A leucine near the end of a helix sat in the middle of this site on the target, a peptidylprolyl isomerase from Aequorivita. In the starting antibody Fv, both chains met at that leucine, with acidic and polar target residues nearby. All structures here were modeled, so every effect on binding is a prediction rather than a measurement.

Target sequence, possibly a single domain: MKKIASILILLLSISAFSQDPVFQKSNPKAEERAIEITNSYDLQLSLTEKQELLFQQKVAEFLIRRYKIESEFSGKEKLDLLYNLQREETAEMNDILTRPQMDVYKQVKPTIQPLETVEKE

Starting Fv: VH: EVQLVESGGGLVQPGGSLRLSCAASGYTISNSIMNWVRQAPGKGLEWVGMINVLTGILRYNQKFKDRFTISVDKSKNTLYLQMNSLRAEDTAVYYCARLSEDFLTNHLDYWGQGTLVTVSS VL: DIQMTQSPSSLSASVGDRVTITCRASKTISKLLAWYQQKPGKAPKLLIYSASKLQSGVPSRFSGSGSGTDFTLTISSLQPEDFATYYCQQFLSGKLTFGQGTKVEIK

Predicted complex (target, then binder):
């Protein structure tokens, strides 16, 4: 019973993503920025079409979380949260990128997605 | 003071080969993404392809992938376009152009003046 | 592949006219659009990048706008040196494409 319910929830979730207007409107700023960021990485990583779509979606999800941190926190606390968020994003890219791509991703990330440079102490 | 200078154009018979050069000065090509763009007489701009000089990643307009090869000699600060099996429709001015060093943009900020390739019996 | 469609293909205008050129992408390109000016016998020259940002040394009568799929280049008061061909350009997914060009001619 629980396994069947879990499979049904996953199937329904997949269907909803392709046609749900809420997804299209969730954060247009993050979605546009994710296109730009993903394009910069693609020039360095040579992403496949599947990788590009998944990477872009992941970047958008983390941008939404970044914007929330930036709107709610300041100073050292903001920087600590942004640092932890960046580490989490990097770890999740392991599911999308090959090992050679991950090595380059980590190398170029400080340039393409710098952590906040303004100190708020 | 960034300058790009193409050379190696000229008259060539159909089926022939030609290698174009693009000498860069005022910066080091080693970290650049470099492009070839062509323009047939009276026609628009057509992208030929690019090389990420740092990573060696190559991308081509599929129209040219089997006949044209982009390469670089970092020690000479020079980009090359090898063109094989030339046809009359390959008659064009060939430009090299640099992709902006701003990773979050996608524009060609410096262009050479072009070199003319004429394919004619 | 992302298609770039410019409109119009050509136009005639007088010095002092306001000129508007449009570029449409077949799918969203965010703000990643550039505009180039090309005069006969010369290489293209960058005017606008990131849809609306003016390249250094480009006169302020040039402006760009748009995001997503629809973009506009505007010349607020056409000057004699602005008679040229204009191209839009995108570079996503490792493929660079230009619009077909818009020729601005003397009326």
């Amino acid at each position: 019973m629980k396994k069947i319910a879990s499979i049904l929830i996953l199937l329904l979730s997949i269907s909803a993503f392709s046609q749900d207007p809420v997804f299209q409107k969730s954060n247009p700023k993050a979605e546009e920025r994710a296109i730009e960021i993903t394009n910069s990485y693609d020039l360095q990583l040579s992403l496949t079409e599947k990788q590009e779509l998944l990477f872009q979606q992941k970047v958008a999800e983390f941008l939404i979380r970044r914007y929330k941190i930036e709107s709610e926190f300041s100073g050292k606390e903001k920087l600590d949260l942004l640092y932890n968020l960046q580490r989490e994003e990097t770890a999740e890219m392991n599911d999308i990128l090959t090992r050679p791509q991950m090595d380059v991703y980590k190398q170029v990330k400080p340039t393409i997605q710098p952590l906040e440079t303004v100190e708020k102490e | 003071e960034v300058q790009l200078v193409e050379s190696g154009g000229g008259l060539v018979q159909p089926g022939g080969s030609l290698r174009l050069s693009c000498a860069a000065s005022g910066y080091t090509i080693s970290n650049s993404i470099m492009n070839w763009v062509r323009q047939a007489p009276g026609k628009g701009l057509e992208w030929v392809g690019m090389i990420n000089v740092l990573t060696g990643i190559l991308r081509y307009n599929q129209k040219f992938k089997d006949r044209f090869t982009i390469s670089v000699d970092k020690s000479k600060n020079t980009l090359y376009l090898q063109m094989n099996s030339l046809r009359a429709e390959d008659t064009a001015v060939y430009y090299c152009a640099r992709l902006s060093e701003d990773f979050l943009t996608n524009h060609l900020d410096y262009w050479g003046q072009g070199t003319l390739v004429t394919v004619s019996s | 592949d992302i298609q770039m469609t410019q409109s119009p293909s050509s136009l005639s205008a007088s010095v002092g006219d306001r000129v508007t050129i449009t570029c449409r992408a077949s799918k969203t390109i965010s703000k990643l659009l550039a505009w180039y000016q090309q005069k006969p016998g010369k290489a293209p020259k960058l005017l606008i990048y990131s849809a609306s940002k003016l390249q250094s040394g480009v006169p302020s009568r040039f402006s760009g706008s748009g995001s997503g799929t629809d973009f506009t280049l505007t010349i607020s008061s056409l000057q004699p040196e602005d008679f040229a061909t204009y191209y839009c350009q995108q570079f996503l997914s490792g493929k660079l494409t230009f619009g077909q060009g818009t020729k601005v001619e003397i009326k």

Numbering is sequential along each chain, and heavy-chain and light-chain residues belong to the antibody. Each mutant was built on the current lead, initially the starting Fv, and compared with it.

The first mutant changed heavy-chain methionine 50 to leucine, and predicted binding dropped. Met50, in CDR-H2, had only grazed the central leucine, target Leu43. Its replacement made no lasting contact, and heavy-chain Phe103 lost its packing against target Ile112. The shorter, branched side chain may have lacked methionine's reach. The lead was unchanged.

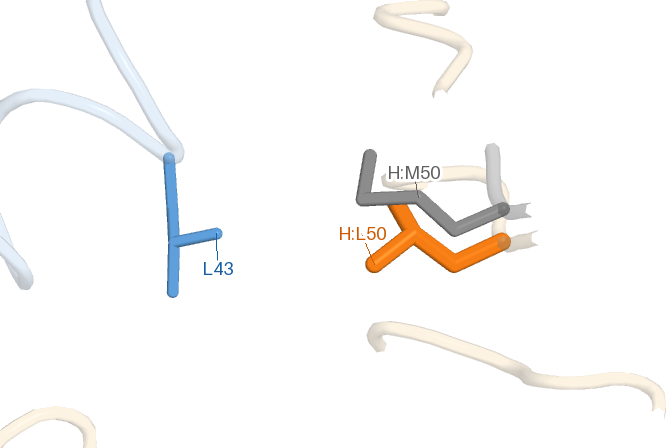
Heavy-chain methionine 50 to leucine beside target Leu43, with the old side chain in gray, the new one in orange and the target in blue. Throughout, dashed lines are the polar contacts of just the one model drawn; a bond that most other predictions lack is treated as absent in the text.

Bearing light-chain lysine 31 to serine and serine 93 to asparagine, the antibody was predicted to bind less strongly. Position 31, in CDR-L1, brushed target Glu36 either way. In CDR-L3, Asn93 kept the backbone hydrogen bond to target Asn39 but lost the bond Ser93 had made to target Glu52. That loss, or the removal of a positive charge near an acidic surface, could have been responsible. Neither substitution was kept.

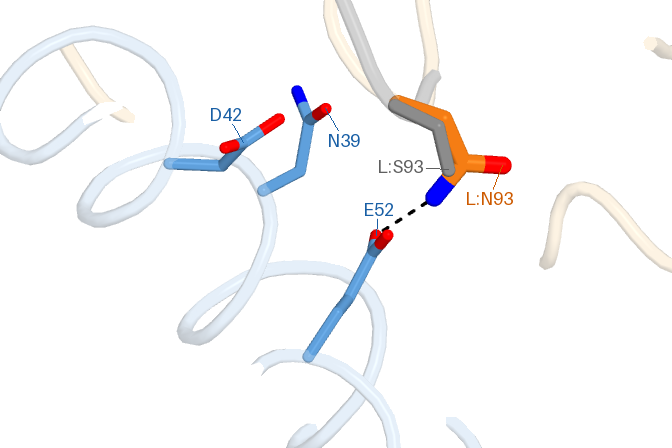
Light-chain serine 93 to asparagine, with target Asn39, Asp42 and Glu52.

Between the current lead and a mutant with heavy-chain leucine 99 to isoleucine and leucine 104 to glutamate, the lead was the better predicted binder by far. Both positions lay in CDR-H3. Ile99 gave up a slight contact with target Leu43, while Glu104 only skimmed target Arg33 and Ser40 where leucine had packed against target Ile37. Heavy-chain Asn52 and Ile57 also lost contacts around target Gln44. A carboxylate plausibly suited the hydrophobic spot poorly, although its effect was not isolated.

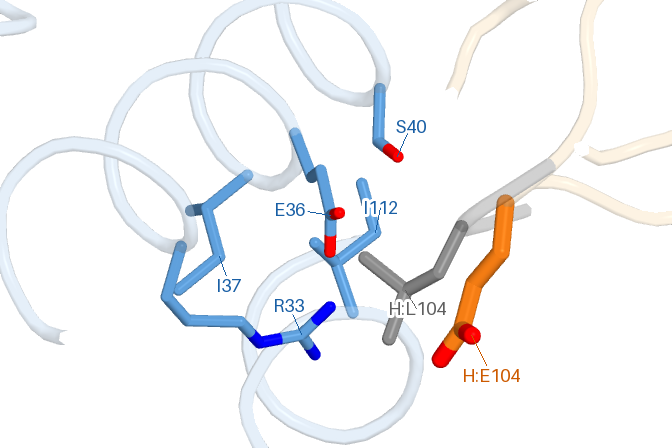
Heavy-chain leucine 104 to glutamate, with target Arg33, Glu36, Ile37, Ser40 and Ile112.

For heavy-chain isoleucine 57 to leucine, the computed outcome was a wash. In CDR-H2, isoleucine had lain against target Gln44, Leu45 and Ser46, whereas leucine rested on Leu43 and Ser46. Light-chain Leu92 also slipped off target Ile35. One aliphatic side chain apparently served about as well as the other, and Ile57 stayed.

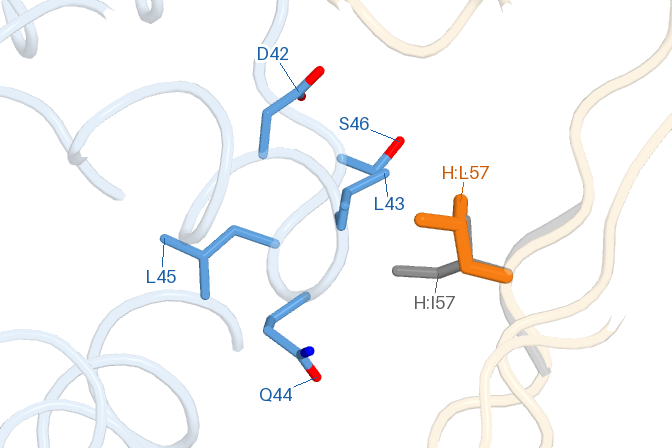
Heavy-chain isoleucine 57 to leucine, with target Asp42 through Ser46.

With light-chain phenylalanine 91 changed to leucine, modeled binding rose. Both residues packed against target Leu43 from CDR-L3 and hydrogen-bonded to target Asn39 through their backbone, so the contacts did not explain the gain. A smaller hydrophobic group may simply have fitted more comfortably. This mutant became the current lead.

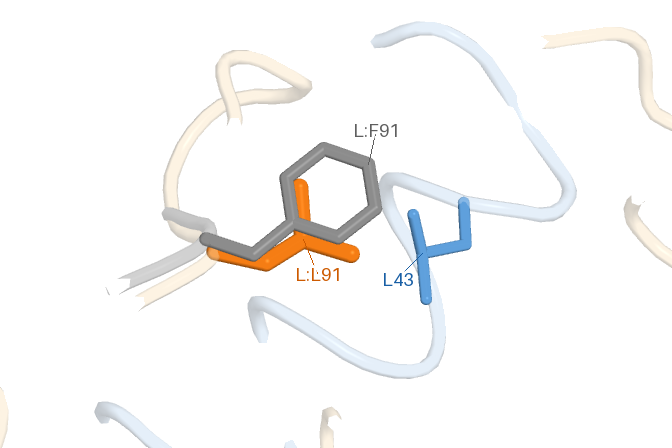
Light-chain phenylalanine 91 to leucine, with target Leu43.

Carrying heavy-chain asparagine 106 to glycine and light-chain serine 30 to arginine, the antibody was expected to bind far less strongly. Gly106 removed a hydrogen bond from CDR-H3 to target Asn39. In CDR-L1, Ser30 had nestled against target Glu32, Ile35 and Glu36, hydrogen-bonding to the Glu32 backbone and to Glu36, but arginine retained only the Ile35 packing. Light-chain Ser67 and Leu92 lost their holds on target Glu32 and Ile35, while heavy-chain Leu54 and Thr55 picked up target Gln107 and Val104. Arginine's bulk or glycine's flexibility may have shifted the antibody, and the pair was discarded.

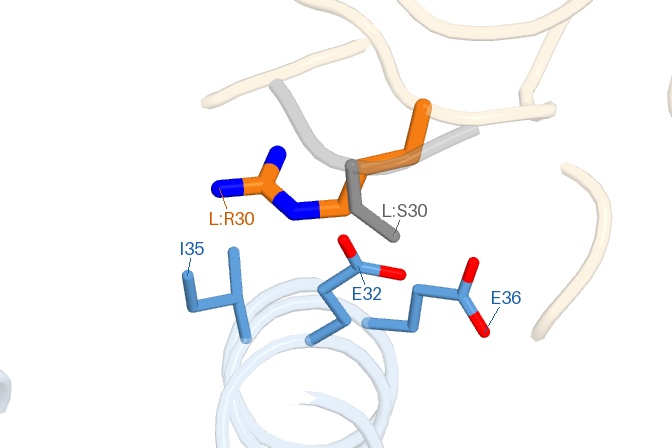
Light-chain serine 30 to arginine, with target Glu32, Ile35 and Glu36.

Of the current lead and the mutant with light-chain serine 30 to alanine, the model preferred the mutant. Alanine gave up serine's hydrogen bonds yet still packed against target Glu32, Ile35 and Glu36, and the backbone of neighboring light-chain Lys31 gained a bond to Glu36. A close fit against the helix seemed to matter more than the hydroxyl. Ala30 was carried forward.

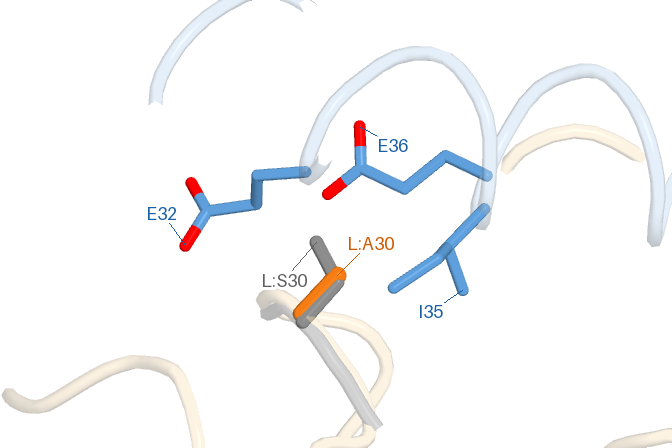
Light-chain serine 30 to alanine, with target Glu32, Ile35 and Glu36.

The predicted result for light-chain leucine 91 to asparagine was a large loss. The backbone bond to target Asn39 survived, but heavy-chain Asn106 lost its own bond to that residue, and light-chain Leu92 came away from target Ile35. Asparagine is close to leucine in size, which suggested that a polar amide was unwelcome so near target Leu43. Leu91 remained.

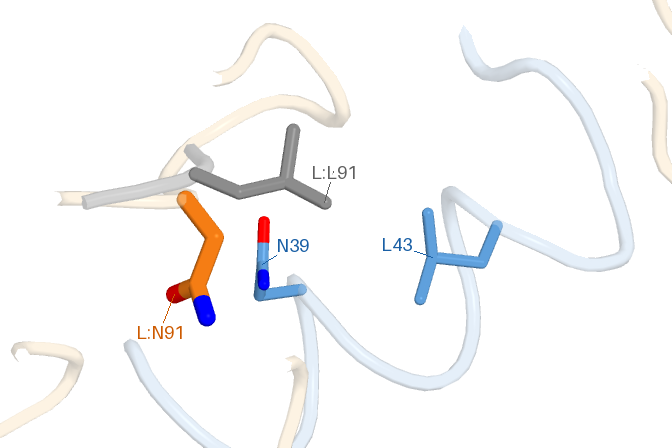
Light-chain leucine 91 to asparagine, with target Asn39 and Leu43.

When heavy-chain asparagine 106 to threonine was combined with light-chain leucine 92 to lysine, computed binding rose. Thr106 traded the hydrogen bond to target Asn39 for a glancing contact. Lys92, in CDR-L3, packed against target Ile35 as leucine had, but no longer against Asn39. The backbone bond to target Ser40 passed from heavy-chain Phe103 to Leu104. These contacts offered no clear explanation, though lysine's charge may have complemented the acidic surroundings. Both substitutions entered the lead, with neither tested alone.

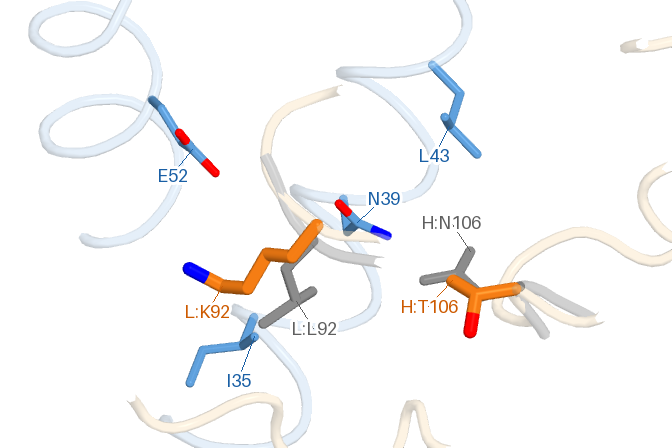
Light-chain leucine 92 to lysine and heavy-chain asparagine 106 to threonine, with target Ile35, Asn39, Leu43 and Glu52.

With light-chain lysine 31 changed to arginine, the antibody had about the same predicted binding strength. Lysine had packed against target Glu32 and formed a salt bridge with it. Arginine bridged to target Glu36 instead, keeping the backbone bond there, but also approached the positive target Arg33. The exchanges perhaps canceled out, and Lys31 was retained.

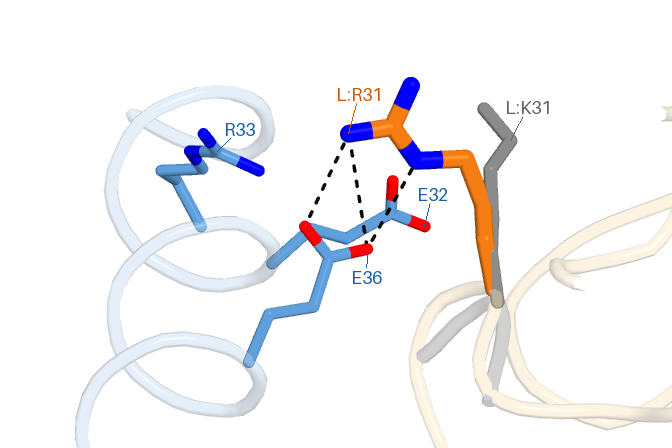
Light-chain lysine 31 to arginine, with target Glu32, Arg33 and Glu36.

Set against the mutant with heavy-chain threonine 105 to arginine, the current lead was the better modeled binder and was kept. Thr105, in CDR-H3, had no persistent contact with the target. Arginine reached target Leu43 and Gln44 only faintly, while adjacent heavy-chain Leu104 lost its packing on target Ile37. The long side chain probably disturbed the loop for little return.

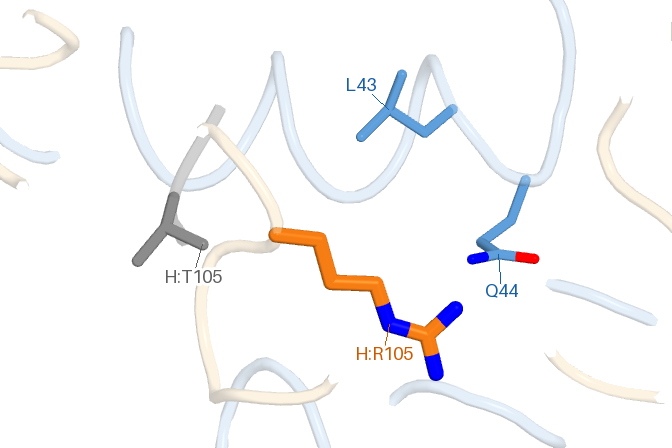
Heavy-chain threonine 105 to arginine, with target Leu43 and Gln44.

Heavy-chain aspartate 102 to asparagine came out even in the predictions. Neither side chain engaged the target from this CDR-H3 position, although heavy-chain Phe103 regained its backbone bond to target Ser40. The charge appeared to matter little, and the lead stood.

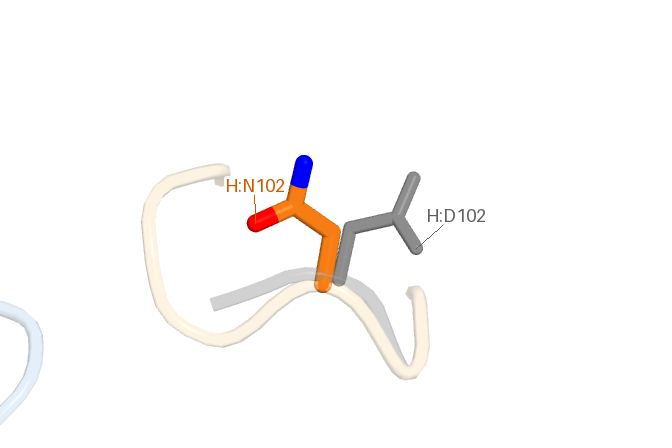
Heavy-chain aspartate 102 to asparagine, with no target residue close enough to be drawn.

With heavy-chain asparagine 52 to arginine and leucine 99 to serine, modeled binding fell sharply. From CDR-H2, Asn52 had hydrogen-bonded to target Gln44 and the backbone of target Leu43, residues that arginine merely brushed. Ser99 lost the faint contact with Leu43. Heavy-chain Thr106 moved onto Leu43, but heavy-chain Ile33, Ile57 and Leu104 lost their packing on target Leu43, Ser46 and Ile37, respectively. Arginine was likely too long to replace the compact amide, though Ser99 may have contributed. Neither was adopted.

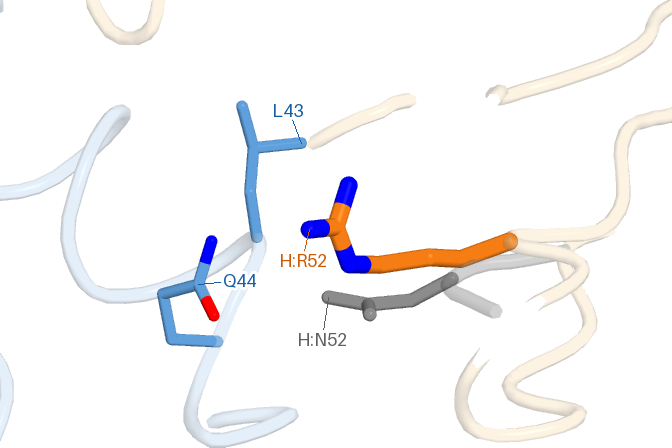
Heavy-chain asparagine 52 to arginine, with target Leu43 and Gln44.

Given heavy-chain threonine 28 to serine and light-chain lysine 31 to arginine, the antibody was predicted to bind much as before. Position 28, in CDR-H1, made no sustained contact with either side chain. Arg31 this time bridged to both target Glu32 and Glu36, but lacked lysine's backbone bond to Glu36 and again lay near target Arg33. The added salt bridge brought no evident advantage, and the lead was unchanged.

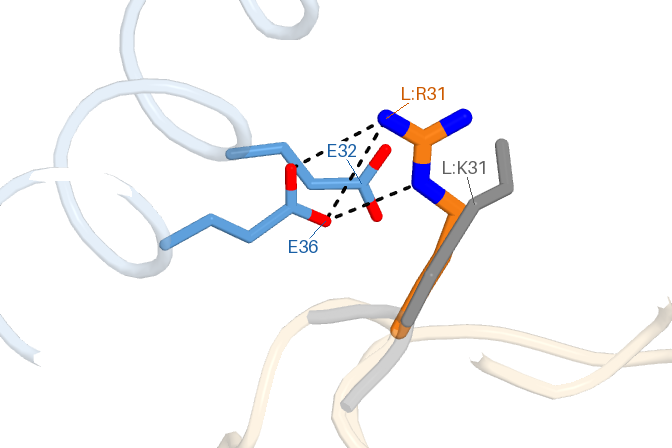
Light-chain lysine 31 to arginine, with target Glu32 and Glu36.

The best design overall combined light-chain Ala30, Leu91 and Lys92 with heavy-chain Thr106. It was predicted to bind far better than the starting Fv, with a confidently modeled interface.

Final Fv: VH: EVQLVESGGGLVQPGGSLRLSCAASGYTISNSIMNWVRQAPGKGLEWVGMINVLTGILRYNQKFKDRFTISVDKSKNTLYLQMNSLRAEDTAVYYCARLSEDFLTTHLDYWGQGTLVTVSS VL: DIQMTQSPSSLSASVGDRVTITCRASKTIAKLLAWYQQKPGKAPKLLIYSASKLQSGVPSRFSGSGSGTDFTLTISSLQPEDFATYYCQQLKSGKLTFGQGTKVEIK

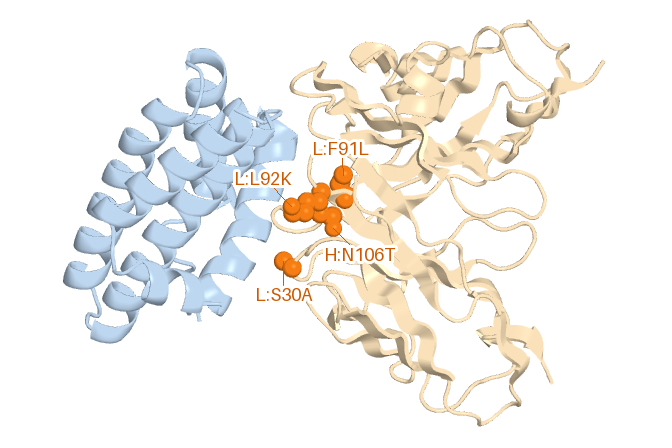
The final complex, with the target in pale blue, the antibody in pale orange and the side chains that differ from the start as orange spheres.

The predictions favored hydrophobic cover for target Leu43, supplied by heavy-chain Ile33 and light-chain position 91, where leucine beat both phenylalanine and asparagine. Further packing came from heavy-chain Leu104 on target Ile37, heavy-chain Phe103 on target Thr111 and Ile112, and isoleucine or leucine at heavy-chain 57 on target Ser46. Along target Glu32, Ile35 and Glu36, the models preferred a small alanine at light-chain 30 and accepted either lysine or arginine at 31. Light-chain Lys92 and heavy-chain Thr106 were favored as a pair.

The favored design also kept its polar anchors: heavy-chain Asn52 to target Leu43 and Gln44, heavy-chain Arg59 to target Asp42, light-chain Ser67 and Ser93 to target Glu32 and Glu52, and the CDR-L3 backbone to target Asn39 and Asp42. The predictions argued against leucine at heavy-chain 50, arginine at heavy-chain 105 and a polar amide at light-chain 91. Less certainly, because they appeared only in double mutants, they disfavored arginine at light-chain 30 or heavy-chain 52, glutamate at heavy-chain 104 and glycine at heavy-chain 106.